User: The target is a NUDIX hydrolase from Leptospiraceae: MIDFFVKKKGLRVRVAALIQDAKGKVLLIQQKKNTSGYWLLPGGGIEFGESAEEALKRELKEELDLEVTKSSFLLVNESIDPNRKRHLIQLVFLVQVKALLPKLNPKEKAISGFGYFTNVEIQKMDLRPDIKEYFKKKKRNPSIYLSSNWVAES

The starting design is a 68-residue minibinder: SDDDEDAADEAELRRFQEIVARAKEKGESLAPYAASLQSFFQRMARKGKRTEALQKLFEEFMALEEEN

Modelled complex:
Amino acid sequence: MIDFFVKKKGLRVRVAALIQDAKGKVLLIQQKKNTSGYWLLPGGGIEFGESAEEALKRELKEELDLEVTKSSFLLVNESIDPNRKRHLIQLVFLVQVKALLPKLNPKEKAISGFGYFTNVEIQKMDLRPDIKEYFKKKKRNPSIYLSSNWVAES
Amino acid sequence: SDDDEDAADEAELRRFQEIVARAKEKGESLAPYAASLQSFFQRMARKGKRTEALQKLFEEFMALEEEN
């Protein structure tokens, strides 16, 4: 007897951009839910048939109206929910853009703000996925793979 | 209502342009205005506004912002 199909949670793959101003401050966007918002590198999911760099350019244009002029791969971050219900792989790129001031798309309802932050400021923020280790002052870039726990919504 | 809001935004832009231009000319800190300038850029970004004047002002603000 064939039993019911049990739907499994999908693996999510997103791209993210590390964009810095001339002083090394990092662009983050804020997403707001029913509580205080959290911060993340700009980016989004890779669509079927789309390369990571194509997704990067598309998401930056759609969310922030930023034009990518150069990109290079930086690291991969993997986040798994302790209860095994959620799984994210994030491909992080070092990105240069033509102009640093974003224009938020009103139809992107989840994005409530942006800012450029120092590494010290980032340590104090609710950054998701939590890759704050990358922004610590004495890093030597010893690994291009980072693993972090899934940060649940409060 | 939209026309009134746009006029207010332009007036606010001119005010900040004068503040930043004076700070640049006199070598003065923008620290007293940093929070209000950041708030202004947030509001313009949420409205989907990004004129050449706003971009120039933002770049000038970023260049003058103090390091810590």

Where does it sit?

Reply: Its second and third helices and adjoining loops cover a patch that includes the target's strand S112 to Y116, loop A99 to L104, D65, and the stretch from D21 to K25. All structures and binding effects here are computed estimates, untested by experiment.

User: The first round combines Q42A and F58Y. What happens?

Reply: Q42, in the binder's second helix, lies against target F114 and hydrogen-bonds to its backbone. F58, in the third helix, nestles among target L100, L101, F114 and Y116. Predicted affinity is far lower, and the binder cannot be placed reliably. Alanine cannot make that side-chain bond, and tyrosine brings a hydroxyl into greasy surroundings; either could be responsible.

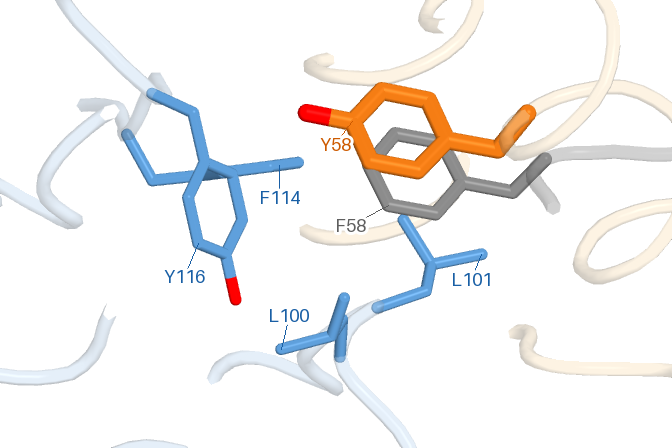
F58Y beside target L100, L101, F114 and Y116, with the old side chain gray, the new one orange and target residues blue. Each close-up shows one of several predicted models, with close polar atoms joined by dashes; only those that persist from model to model count as bonds in the text.

User: What about M62F?

Reply: M62, in the binder's third helix, touches target D21 and Y116 and has a backbone hydrogen bond with K23. With phenylalanine, predicted affinity is much lower and the pose is uncertain. A rigid ring may not fit where flexible methionine does.

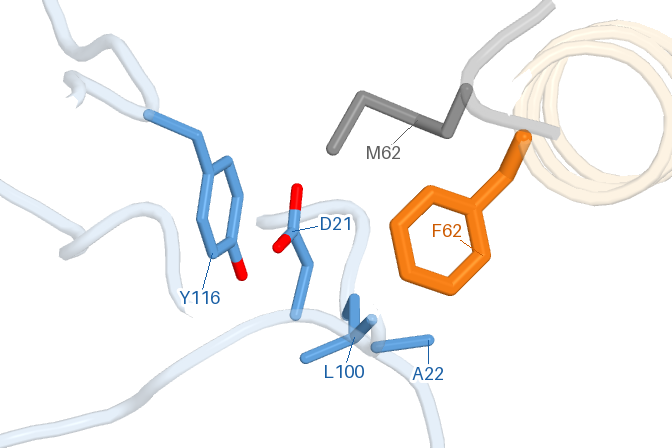
M62F with target D21, A22, L100 and Y116.

User: And F58V with E67I?

Reply: Binder F58 occupies the hydrophobic patch, while E67, in the tail, rests against target K23. The pair leaves predicted affinity far lower, with no dependable placement. Valine probably fills too little of the ring's space, though the replacements are not separated here.

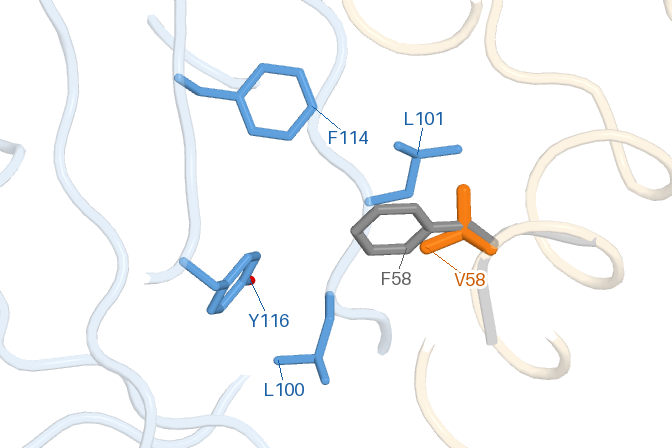
F58V, overlaid on the earlier design's pose, with target L100, L101, F114 and Y116.

User: How does F41L fare?

Reply: F41, in the binder's second helix, only grazes target L101 and F114. Predicted affinity is far lower, and no trustworthy pose emerges. Such light contact doesn't explain this; perhaps the ring supports the binder's own helix packing.

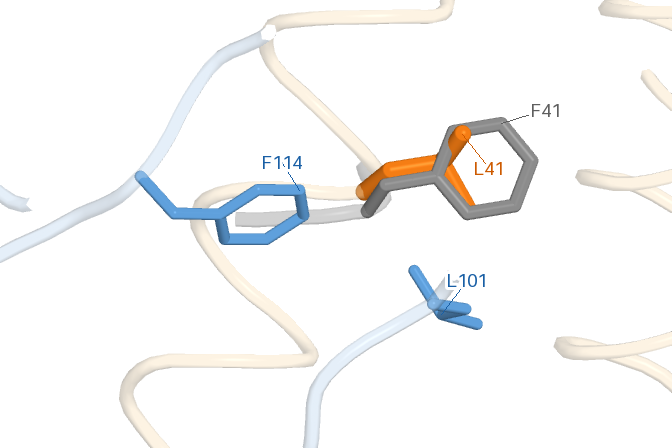
F41L near target L101 and F114.

User: Next is Q42I with F58T.

Reply: Both original binder residues meet target F114, Q42 at its backbone and F58 within the hydrophobic cluster. Again predicted affinity is much lower and the binding mode unclear. Isoleucine has no side-chain hydrogen-bonding group, and threonine is small and partly polar, so both may contribute.

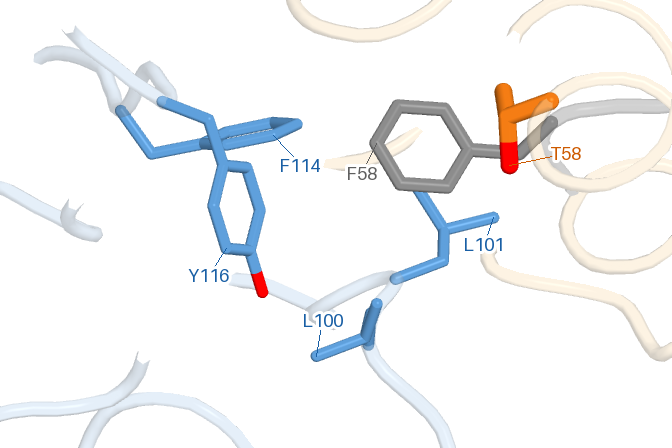
F58T, superimposed on the earlier design's pose, with target L100, L101, F114 and Y116.

User: What do L54F and F58I do together?

Reply: L54 brushes target L101 from the binder's third helix, a turn before F58 and its broader hydrophobic contact. This variant has far lower predicted affinity and no settled position on the target. A ring at 54 apparently cannot stand in for one at 58, or may cause trouble of its own.

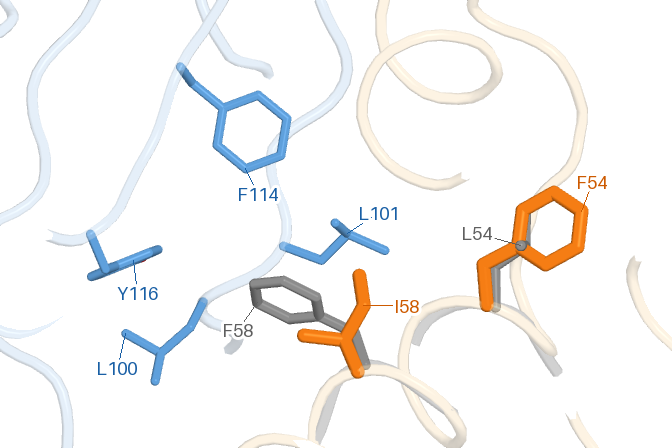
F58I and L54F, overlaid on the earlier design's pose, with target L100, L101, F114 and Y116.

User: And F58I alone?

Reply: This changes only the binder ring lying among target L100, L101, F114 and Y116. Predicted affinity is still far lower, with an unreliable pose, so this replacement is enough to cause a large loss. Isoleucine is hydrophobic too, which suggests that the patch needs phenylalanine's size and flat shape.

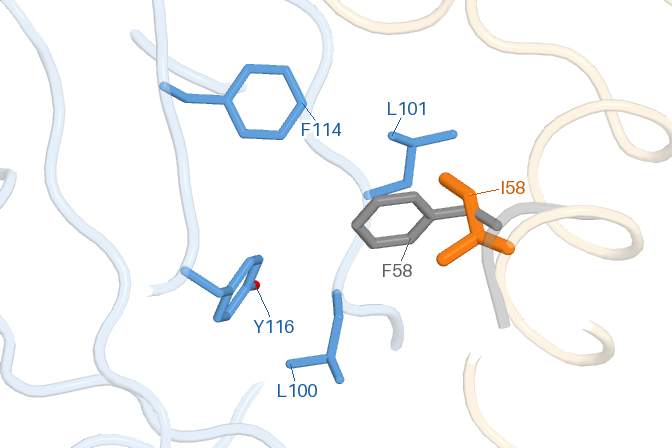
F58I, laid over the earlier design's pose, with target L100, L101, F114 and Y116.

User: What comes of A45N with R50A?

Reply: A45, in the binder's second helix, tucks against target L104 and F114 and shares a backbone hydrogen bond with L104. R50, in the following loop, forms a salt bridge with target D65, bonds to the backbones of D65 and L101, and touches K103. Much lower predicted affinity results, and the placement is doubtful. Asparagine may crowd a close approach, while alanine gives up arginine's charge and reach; their shares are unknown.

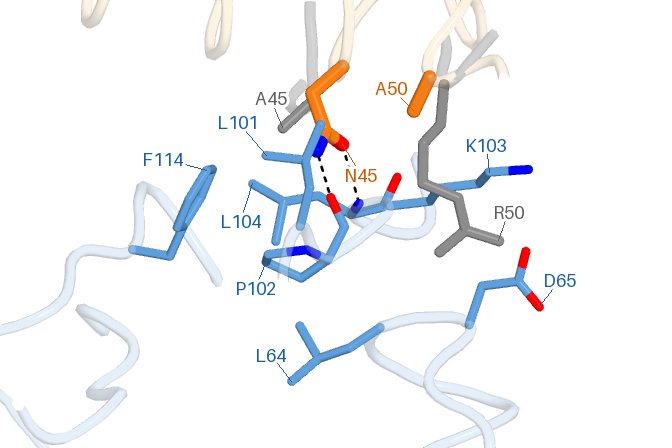
A45N and R50A with target L64, D65, L101 to L104 and F114.

User: How about M62N?

Reply: Binder M62 lies against target D21 and Y116. With asparagine, predicted affinity is far lower and the complex is poorly defined. A short polar amide is probably a poor partner for the tyrosine ring.

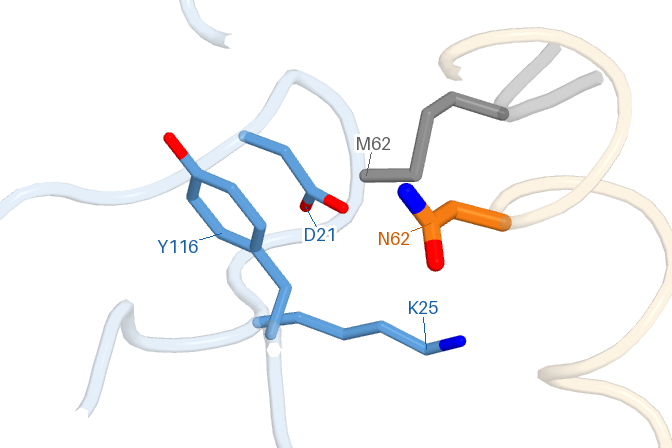
M62N with target D21, K25 and Y116.

User: What happens with G48Y and E65A?

Reply: Binder loop residue G48 skims target K103 and L104. E65, in the binder's tail, has a salt bridge with target K25 and a backbone hydrogen bond with K23. Predicted affinity is lower, so the starting sequence remains the best design so far.

Y48 only grazes target K103, and A65 keeps the K23 bond but loses the salt bridge. Binder R46 gains hydrogen bonds with target K103 and I111, and R50 reaches A99. However, binder A45 no longer presses against target L104, nor R50 against D65 and K103. Losing flexible glycine may distort the loop, but neither replacement is isolated.

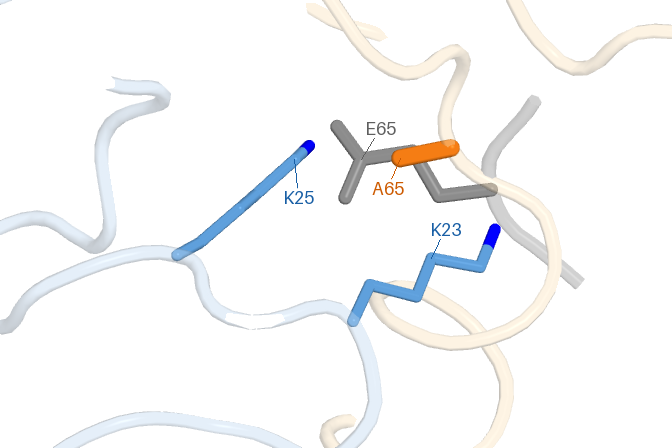
E65A with target K23 and K25.

User: And K49V with M62L?

Reply: Binder loop residue K49 has no lasting target contact, while M62 meets target D21, K23 and Y116. Predicted affinity is higher, and both replacements carry forward into the best design so far.

V49 also stays clear of the target. L62 sits against target L100 and Y116, without the earlier D21 and K23 contacts, and binder N68 gains backbone hydrogen bonds with K23 and G24. Leucine plausibly suits this hydrophobic edge, though an indirect benefit from valine is possible.

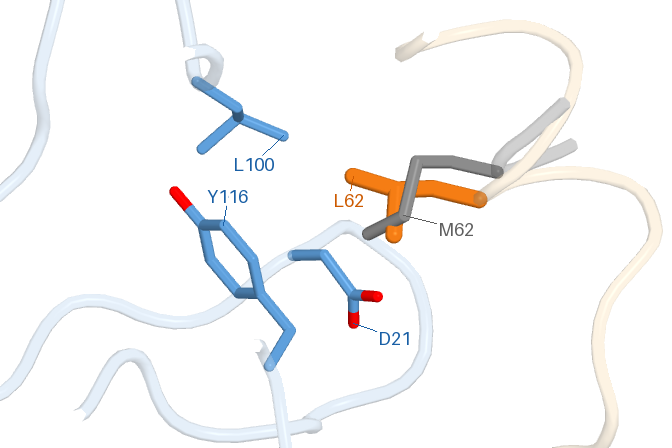
M62L with target D21, L100 and Y116.

User: From that design, what does L62R do?

Reply: It replaces the binder leucine touching target L100 and Y116. Predicted affinity is far lower, with no convincing pose, despite the acidic target D21 nearby. Taken with phenylalanine and asparagine, this suggests that the position prefers a medium-sized, nonpolar side chain without a ring.

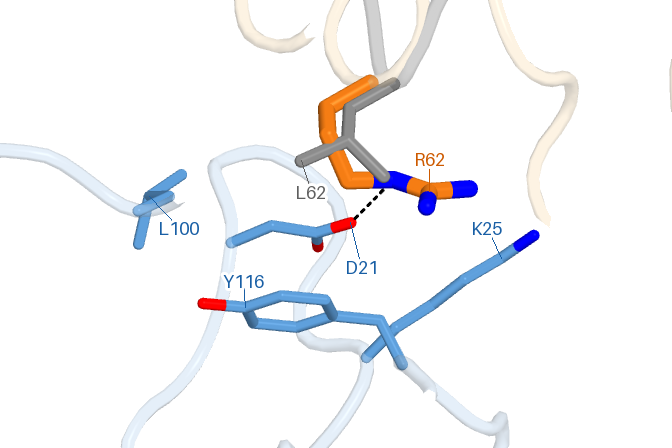
L62R with target D21, K25, L100 and Y116.

User: What about R46G with R50Y?

Reply: R46, in the binder's second helix, hydrogen-bonds to the backbone of target S112, and R50 links to target D65 and L101. Together the replacements give much lower predicted affinity and leave the placement unresolved. Glycine removes a donor and may loosen the helix, while tyrosine cannot form a salt bridge. Either might account for the loss.

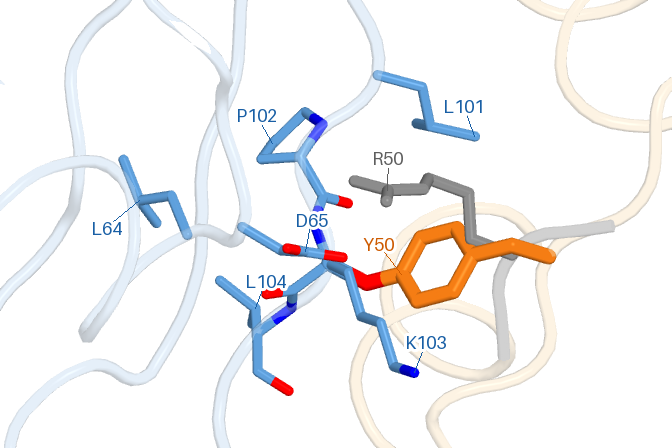
R50Y with target L64, D65 and L101 to L104.

User: How does E65T turn out?

Reply: Binder E65 pairs with the charge of target K25 and has a backbone bond with K23. Threonine gives higher predicted affinity and joins the best design so far.

T65 hydrogen-bonds to target K25. Binder L62 and E66 gain backbone hydrogen bonds with that lysine too, and L62 now touches target D21. The shorter polar side chain may let the tail settle around K25. The salt bridge is thus dispensable in the predictions, and its loss alone need not explain the round with E65A.

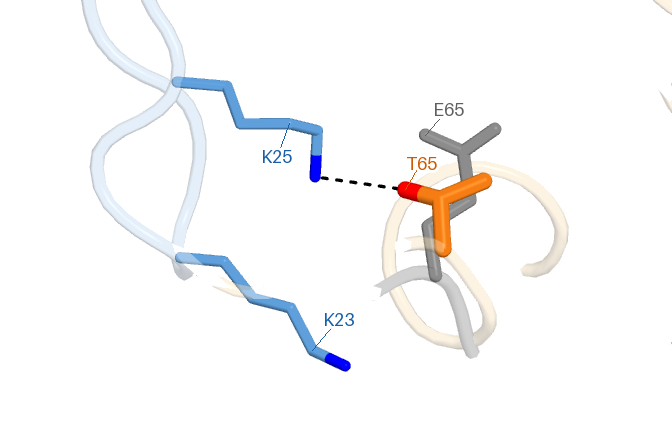
E65T with target K23 and K25.

User: And E67D?

Reply: Binder E67 leans on target K23. Predicted affinity is about the same, and the replacement is not kept. D67 retains the contact and adds a salt bridge with K23, but such a pair at a chain end probably gains little over contact with water.

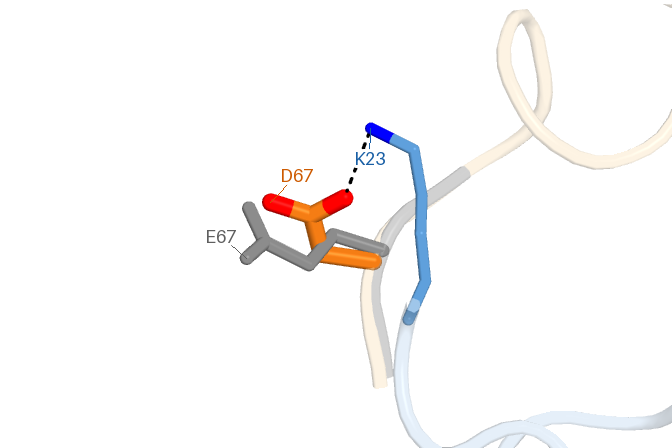
E67D beside target K23.

User: What about E67M?

Reply: This removes the charge from the same binder residue beside target K23. There is no appreciable change in predicted affinity, so glutamate stays. M67 still rests on the lysine, suggesting that charge matters little here.

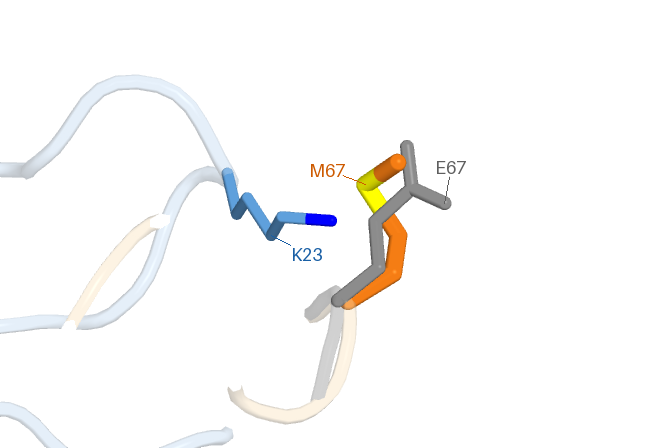
E67M beside target K23.

User: What does Q42N do?

Reply: Binder Q42 contacts target F114 and hydrogen-bonds to its backbone. With the shorter amide, predicted affinity is higher, making this the best design so far.

N42 preserves those interactions and also touches target G113. Binder A45 regains close contact with target L104, while L62 loses D21. Being one carbon shorter, asparagine may draw the helix closer to the strand while keeping the bond.

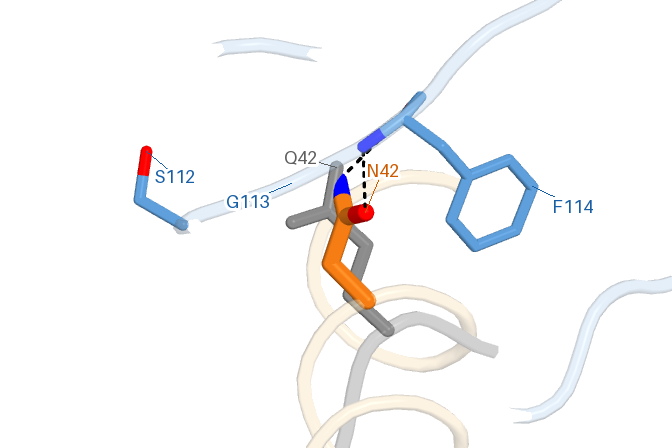
Q42N with target S112, G113 and F114.

User: And R46K?

Reply: Binder R46 lies against target S112 and bonds to its backbone. Predicted affinity is essentially unchanged, and arginine is retained. K46 keeps both interactions and also touches target L104, so either long, positively charged donor seems adequate.

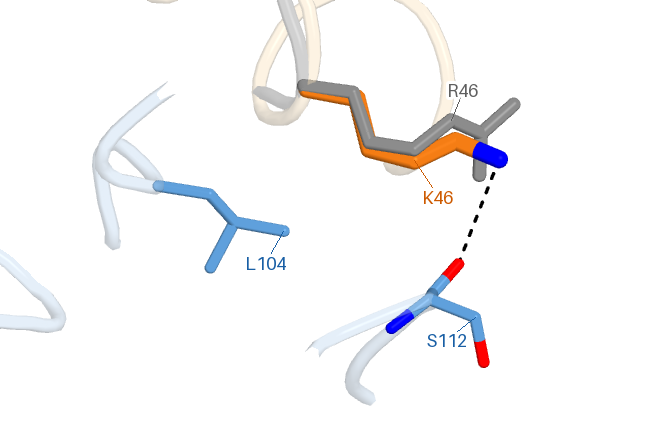
R46K with target L104 and S112.

User: How does F58M fare?

Reply: Binder F58 still sits among target L100, L101, F114 and Y116. Methionine leaves predicted affinity far lower and is not adopted.

M58 reaches target L101 and F114 but misses L100 and Y116. Binder L62 shifts from target L100 toward D21, and R46 no longer lies snugly against S112. A slender chain apparently cannot span the patch as the ring does, consistent with the other variants at 58.

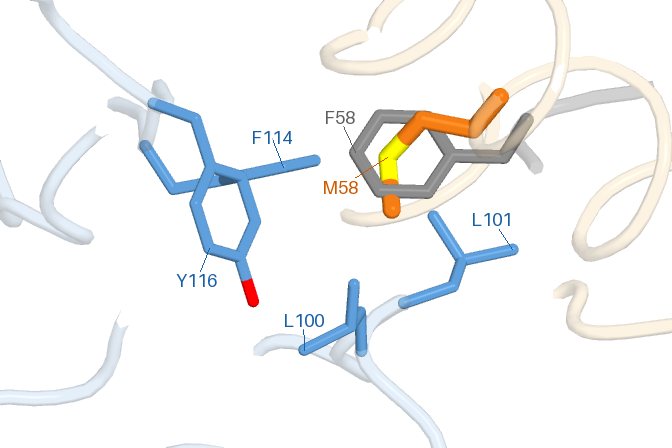
F58M with target L100, L101, F114 and Y116.

User: Which design is best overall?

Reply: The one carrying Q42N, K49V, M62L and E65T. Its predicted affinity is far higher than the starting design's, and its interface is modeled with confidence.

Its sequence is: SDDDEDAADEAELRRFQEIVARAKEKGESLAPYAASLQSFFNRMARKGVRTEALQKLFEEFLALTEEN

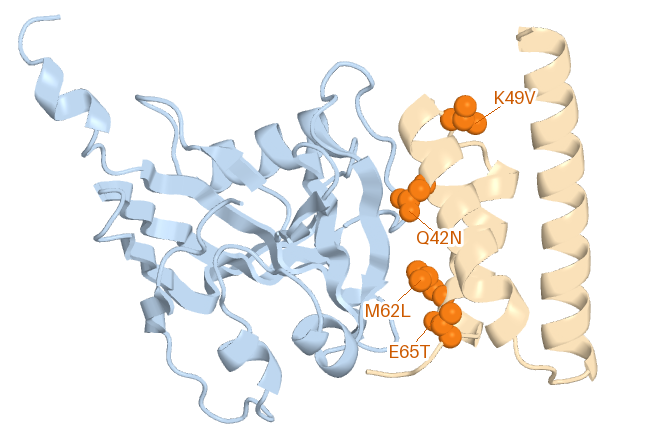
The final complex, with the target pale blue, the binder pale orange and side chains that differ from the start as orange spheres.

User: What does this target want from a binder?

Reply: The predictions favor phenylalanine at binder position 58, spanning target L100, L101, F114 and Y116, with a medium-sized nonpolar residue such as leucine beside it at 62. They also favor keeping binder F41, despite its light contact.

Along the target's strand, they favor a short amide at binder 42, bonding to the F114 backbone as binder Q38 also does, and arginine or lysine at 46 for the S112 backbone. Binder A45 fits closely against target L104, and R50 pairs with target D65. Both look worth keeping, as does binder G48, although each changes only alongside another replacement.

In the binder's tail, the predictions favor threonine at 65 and backbone hydrogen bonds with target K23 to K25, with N68 also reaching target N119. Position 67 accepts either acidic residue or methionine. They disfavor smaller or non-aromatic side chains at 58 and phenylalanine, asparagine or arginine at 62, and they give no reason to add a salt bridge in the tail for its own sake.